Varying a nanobody against a bacterial transposase domain

A phenylalanine sits on a helix of our target, a bacterial transposase IS200-like domain-containing protein, offering a broad, oily ring among acidic and polar neighbours. Here we compare variants of a nanobody modelled against that patch. The structures and binding effects described are all predictions, and none has been measured.

The target sequence: MNREADYWPHAPMHSLSEQGVYMVTAGTYQKQHFLNAPDKLTLFRDLLFSFAAEFGWQLQAWAIMANHYHFVAVSPASAESLRRFIGKLHEYNAKKLNRIDQAPGRKVWHNYWDSHITHQTSYYARLRYVHRNPEHHGIIDQAANYRWCSQAWLEHHADRAFVNTLAKFKTDRISVRDDF

The starting nanobody: QVQLQESGGGLVQAGGSLRLSCAASGRIFSALSMGWYRQAPGKEREFVATINSMWSTLYADSVKGRFTISRDNAKNTVYLQMNSLKPEDTAVYYCAADYGLFQLGGSYRGVYAEYWGQGTQVTVSS

Structure prediction before any mutation:
Amino acid sequence: MNREADYWPHAPMHSLSEQGVYMVTAGTYQKQHFLNAPDKLTLFRDLLFSFAAEFGWQLQAWAIMANHYHFVAVSPASAESLRRFIGKLHEYNAKKLNRIDQAPGRKVWHNYWDSHITHQTSYYARLRYVHRNPEHHGIIDQAANYRWCSQAWLEHHADRAFVNTLAKFKTDRISVRDDF
Amino acid sequence: QVQLQESGGGLVQAGGSLRLSCAASGRIFSALSMGWYRQAPGKEREFVATINSMWSTLYADSVKGRFTISRDNAKNTVYLQMNSLKPEDTAVYYCAADYGLFQLGGSYRGVYAEYWGQGTQVTVSS
């Protein structure tokens, strides 16, 4: 999806269950910090953007850490392509990382987990959780300053009232495994 | 497969401008990251600029404020507008494409792009 046309929801997301909105989480094998440099984080981010576009998934939030990632995205008409999307993302990323690190055959990614988001409250809480993940892990004081998180992108492109509303949602009931 | 063809290179006086174009054929252009790299005589290929499928751009420090990368997905073309050119910008400029582009040129030669153009010469006279 061309981001200039569909970069963020412009209307309330009250009917997300009908569009198949998903949160995806994946961690690296044994929680190793394989994405341990700015260029590696940027490579993964750009791969994520490219494969989301190729498979028709519309990203709404992302956070990419040295040893895991989260994103929220709207599926195409069917969510069945998610397995192929994530499989290609992990395979391509691992090949490039292993070449860079001179570690052929190294296992880089664990399996991923996905959650189908069916309620507006859960949607806002999960968006906030993803955007605040770098702060949650103590990487940075303000997520908007972390280049591999969508918080700054959200603040530039989304309606200010939406950004302010999102910032107030509680995330304490979000159950994900993302040990840093 | 993706084939890339650069154009727009040439000779220009210092302070002048050039616009490079890179036409792509094949694979879905809109899903790719596109970039420009350059190689001066006796130097390793280096990163100049990239633009990803979500229109996010990145520039080498040496060209920030002077060069602008853009893309036109309807024409399957990426552009490099080069202003305020300096003699040290003299190089062969290469267009590159991949799902993700590594911004450090040369350092990861077999990794940072799957597809490359043949290059176009830019010469900036003092």

Numbering is sequential along each chain, with no antibody scheme applied. The ring belongs to target Phe49 and faces CDR2, one of the nanobody's three binding loops. CDR1 lies by target Ser50, and CDR3 extends toward target Tyr92, Lys96 and Ile100. Every mutation is in the nanobody, and each mutant is built from and compared with the best design so far, the incumbent.

The first mutant changes serine 33 to aspartate, methionine 54 to glycine and glycine 110 to alanine. Predicted affinity decreases sharply, and no reliable pose emerges. In CDR2, glycine removes the side chain that rests against target Phe49, while in CDR1, Asp33 would bring a negative charge near target Asp46. Either could hurt.

Changing tyrosine 108 to phenylalanine, valine 111 to tryptophan and glutamate 114 to tyrosine is predicted to weaken binding greatly. In the incumbent's CDR3, Tyr108 and Val111 lean on target Ile100, and Glu114 hydrogen-bonds to target Tyr92. The model cannot place the mutant with confidence, perhaps because tryptophan is too bulky for a valine's space.

Next come leucine 32 to glycine, serine 56 to threonine, aspartate 98 to serine and tyrosine 108 to glutamate. This mutant is far less likely to bind, by the model, and has no dependable pose. Leu32 and Ser56 only graze the target, so suspicion falls on CDR3, where serine cannot keep Asp98's salt bridge to target Lys96.

Serine 33 to threonine, alone, is predicted to strengthen binding, and this mutant replaces the start as incumbent. Both side chains just brush target Asp46 and Ser50, so local contacts do not explain the gain. Elsewhere in CDR1, Arg27 is no longer close to target Lys88, which may ease repulsion between the two positive charges.

The combination of serine 53 to alanine, tyrosine 99 to histidine and tyrosine 108 to isoleucine is predicted to be helpful, and all three carry forward. Ala53 gives up a hydrogen bond to the backbone of target Phe49. His99 still meets target Ser50 and Phe51 and hydrogen-bonds to Glu54, but loses the Tyr92 contact and the backbone hydrogen bond to Ser50. Ile108 lets go of target Ile100. These losses leave the improvement unexplained.

With alanine 31 to tryptophan, glycine 100 to tryptophan and glycine 110 to glutamine, predicted affinity decreases steeply. Ala31 normally nestles against target Ala53 and Glu54, and Gly100 skims target Leu43, Asp46, Leu47 and Lys96. No convincing pose is found, possibly because large rings at these positions hold the loops away from the helices.

Another mutant takes alanine 31 to arginine, alanine 53 to tyrosine, aspartate 98 to asparagine and tyrosine 112 to phenylalanine. It is predicted to diminish binding greatly, and its placement is uncertain. Asparagine resembles aspartate in shape but lacks the charge that pairs with target Lys96. The two enlarged side chains might also crowd the helix bearing target Phe49.

Leucine 32 to tyrosine, joined by alanine 53 to tyrosine and aspartate 98 to asparagine, is predicted to be very harmful. The incumbent's Leu32 and Ala53 make only glancing contact with target Ser50 and Phe49, respectively, but light contact need not mean room for a ring. Without a trustworthy pose, crowding and the lost charge both remain plausible.

Mutating aspartate 98 to asparagine, phenylalanine 102 to arginine, glycine 105 to phenylalanine and tyrosine 112 to phenylalanine makes the nanobody much less likely to bind, by the model. No clear pose results. Besides losing the salt bridge, CDR3 swaps a ring lying against target Asp39 and Ile100 for a positive charge, which nearby target Lys96 may repel.

The next set is glycine 100 to glutamate, phenylalanine 102 to methionine, arginine 109 to lysine and glycine 110 to aspartate. It is predicted to weaken binding severely, leaving the pose unresolved. Extra acids might seem suited to target Lys96 and Arg99, but Glu100 would also approach target Asp46. Replacing the glycines could restrict how CDR3 bends, too.

Together, alanine 31 to leucine, threonine 33 to leucine, asparagine 52 to proline and methionine 54 to glycine are predicted to be highly harmful. In the incumbent, Asn52 hydrogen-bonds to target Asp46, and Met54 lies among target Phe49, Trp62 and Trp153. Proline and glycine cannot reproduce those side-chain contacts, which may be why the model finds no credible arrangement.

Aspartate 98 to glycine, on its own, is predicted to diminish binding drastically. The salt bridge to target Lys96 becomes impossible, and the pose is no longer reliable. This isolates a position previously changed only in company. Glycine may also loosen the loop, but lost charge is the explanation that fits the serine and asparagine mutants as well.

A mutant combining serine 56 to glycine, leucine 58 to asparagine, histidine 99 to tyrosine and valine 111 to isoleucine is predicted to boost binding and becomes the incumbent. Tyr99 regains its backbone hydrogen bond to target Ser50 and its packing against Glu54 and Tyr92, while nanobody Trp55 now meets target Tyr7. Gly56 grazes target Glu4, Asn58 and Ile111 make no lasting contact, and nanobody Leu104 leaves target Asp39. Tyrosine's fuller fit may help, but the opposite swap also appeared in an improved mutant, so it cannot take the credit.

When glycine 56 goes to asparagine, leucine 101 to valine and phenylalanine 102 to glutamine, predicted affinity decreases substantially. Phe102 sits against target Leu43, Lys96 and Ile100, whereas polar Gln102 merely brushes target Asp39. The pose shifts, separating nanobody Met54 from target Trp8 and nanobody Tyr112 from target Arg99. Losing a hydrophobic anchor is a plausible cause.

Changing alanine 31, methionine 54 and tryptophan 55 each to glycine, plus glutamine 103 to phenylalanine, is predicted to weaken binding greatly. Met54's contacts with target Trp8, Phe49, Trp62 and Trp153 dwindle to a faint touch on Phe49, and Gly55 loses target Tyr7. Gly31 keeps its backbone hydrogen bond to target Ser50 but none of its packing. The nanobody shifts, probably because so much nonpolar contact is gone.

The best design overall is therefore the one that restored Tyr99: QVQLQESGGGLVQAGGSLRLSCAASGRIFSALTMGWYRQAPGKEREFVATINAMWGTNYADSVKGRFTISRDNAKNTVYLQMNSLKPEDTAVYYCAADYGLFQLGGSIRGIYAEYWGQGTQVTVSS

It differs from the start by Thr33, Ala53, Gly56, Asn58, Ile108 and Ile111. By the model it is far more likely to bind than the start, although confidence in its interface is only moderate.

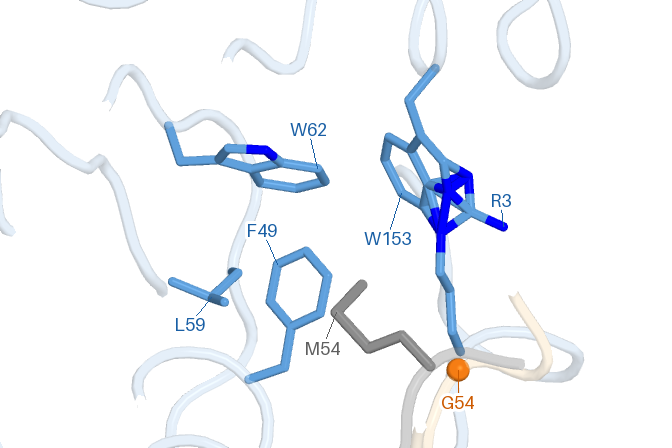
Methionine 54 to glycine is overlaid on the incumbent's pose near target Phe49, Trp62 and Trp153, with the old side chain gray, the new residue orange and the target blue. Throughout, dashed lines are the polar contacts of just the one model drawn; some don't hold up in repeat predictions, and the text doesn't count them.



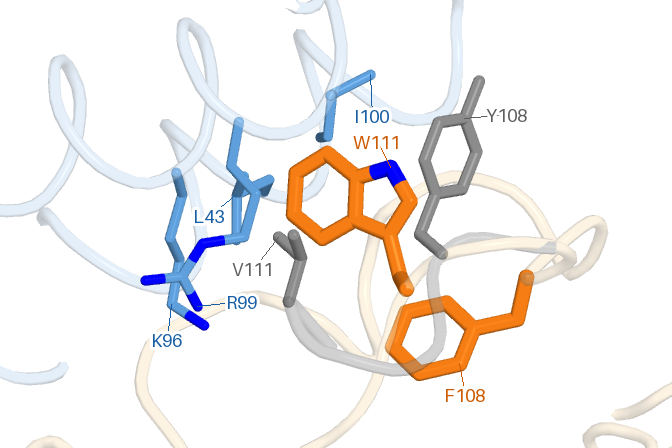
Valine 111 to tryptophan and tyrosine 108 to phenylalanine, overlaid near target Arg99 and Ile100.



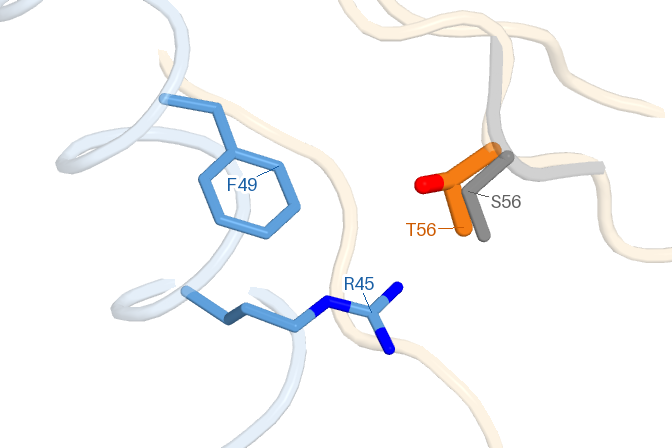
Serine 56 to threonine, overlaid beside target Arg45 and Phe49.



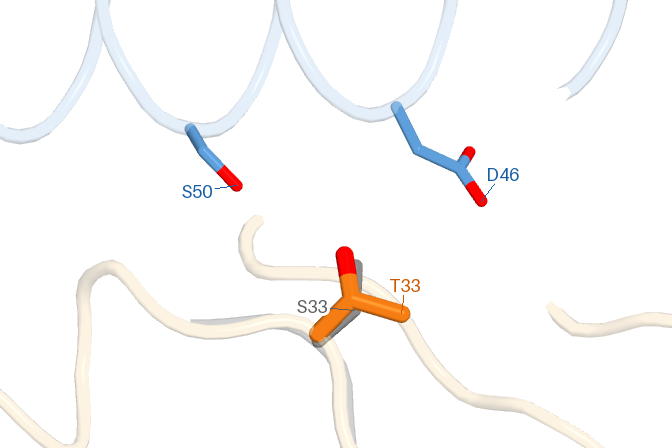
Serine 33 to threonine, with target Asp46 and Ser50.



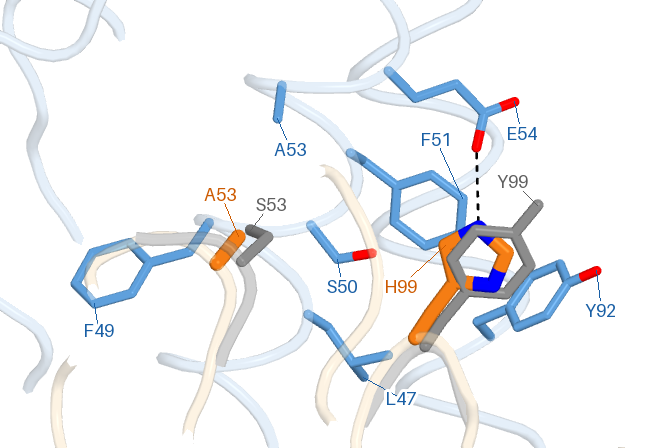
Tyrosine 99 to histidine and serine 53 to alanine, with target Phe49, Glu54 and Tyr92.



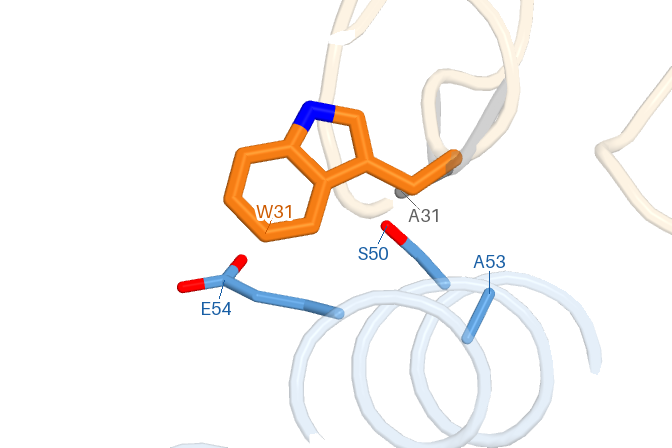
Alanine 31 to tryptophan, overlaid by target Ser50, Ala53 and Glu54.



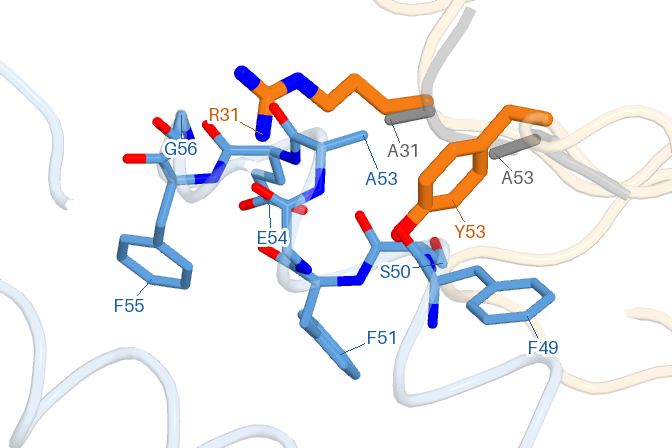
Alanine 31 to arginine and alanine 53 to tyrosine, overlaid near target Phe49 and Glu54.



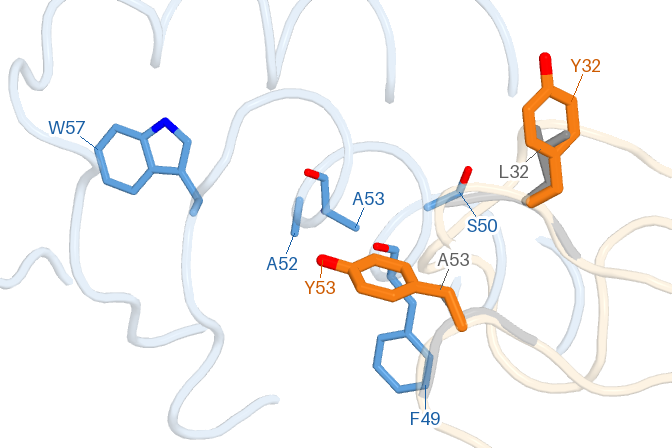
Alanine 53 to tyrosine and leucine 32 to tyrosine, overlaid near target Phe49 and Ser50.



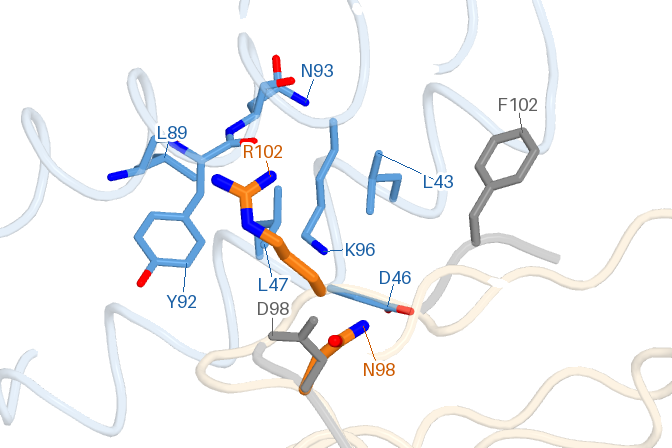
Phenylalanine 102 to arginine and aspartate 98 to asparagine, overlaid by target Leu43, Tyr92 and Lys96.



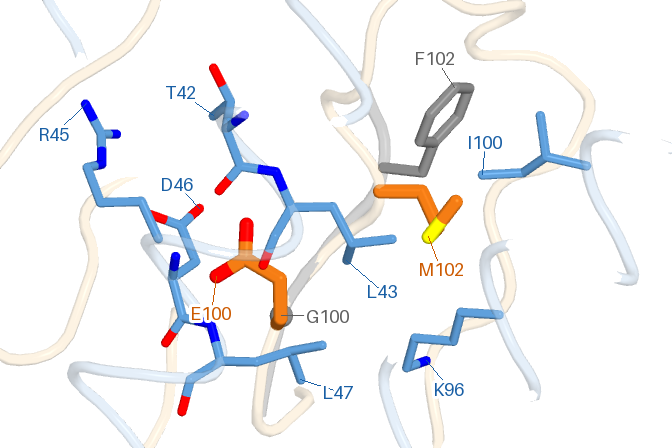
Glycine 100 to glutamate and phenylalanine 102 to methionine, overlaid near target Asp46, Lys96 and Ile100.



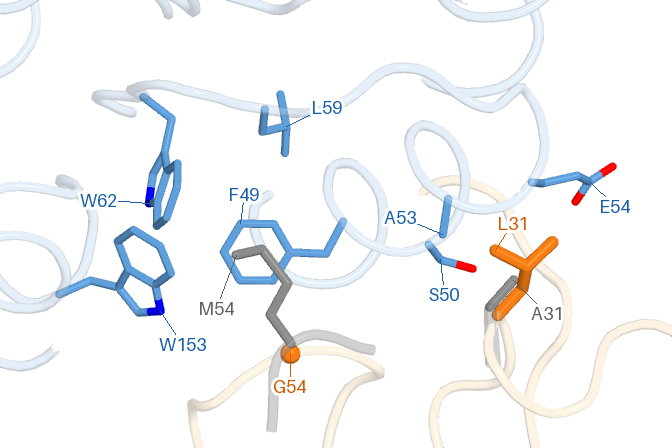
Methionine 54 to glycine and alanine 31 to leucine, overlaid by target Phe49, Glu54 and Trp62.



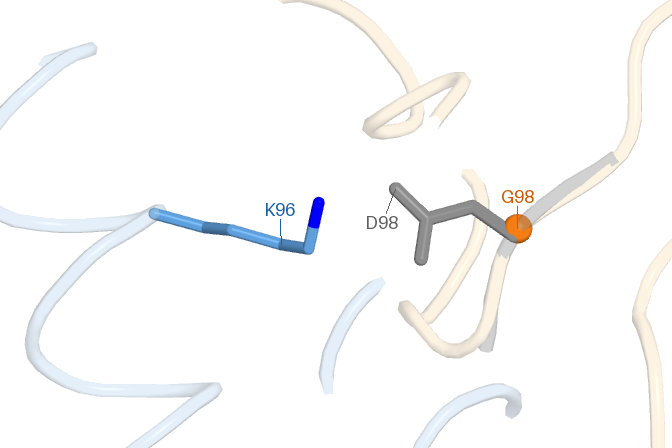
Aspartate 98 to glycine, overlaid beside target Lys96.



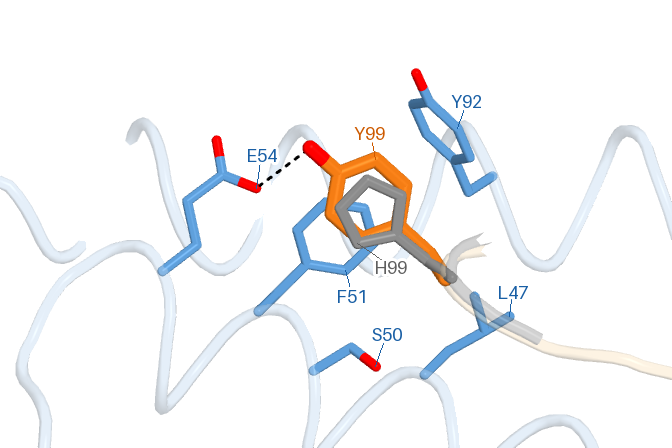
Histidine 99 to tyrosine, with target Ser50, Phe51, Glu54 and Tyr92.



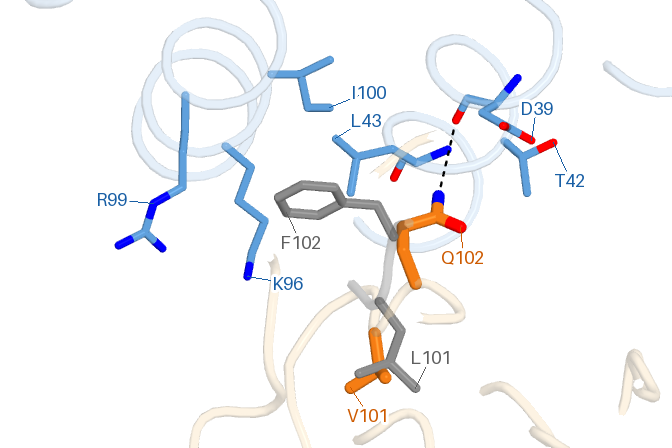
Phenylalanine 102 to glutamine and leucine 101 to valine, with target Asp39, Leu43 and Ile100.



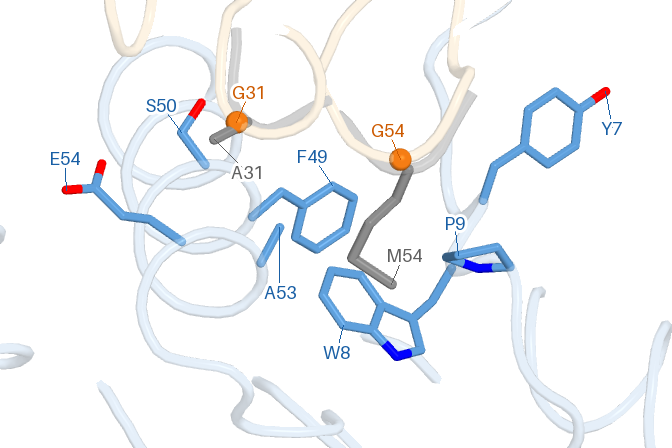
Methionine 54 to glycine and alanine 31 to glycine, with target Trp8, Phe49 and Ser50.



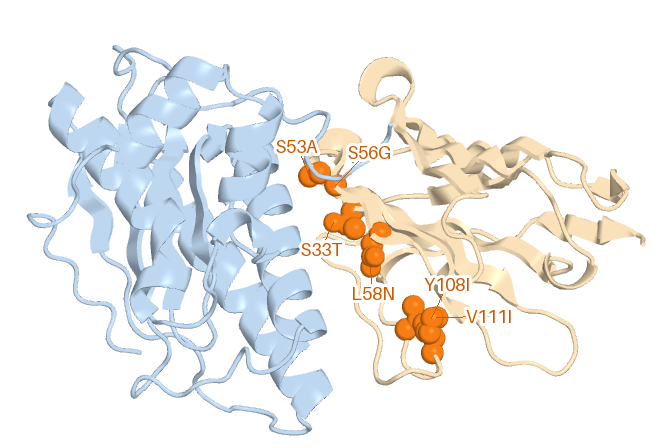
The whole final complex, with the target pale blue, the nanobody pale orange and side chains that differ from the start as orange spheres.

Against this target, the predictions most clearly favor an aspartate at nanobody position 98, paired with target Lys96, and they prefer threonine to serine at position 33. Grouped mutations suggest the rest: a long hydrophobic side chain at 54 for the aromatic cluster around target Phe49, a nonpolar ring at 102 for target Leu43 and Ile100, an asparagine at 52 for target Asp46, and a ring at 99 that can hydrogen-bond to target Glu54. They argue against neutralizing Asp98 and, less directly, against stripping CDR2 of its large hydrophobic side chains or adding bulk at nanobody positions 31, 53, 100 and 110.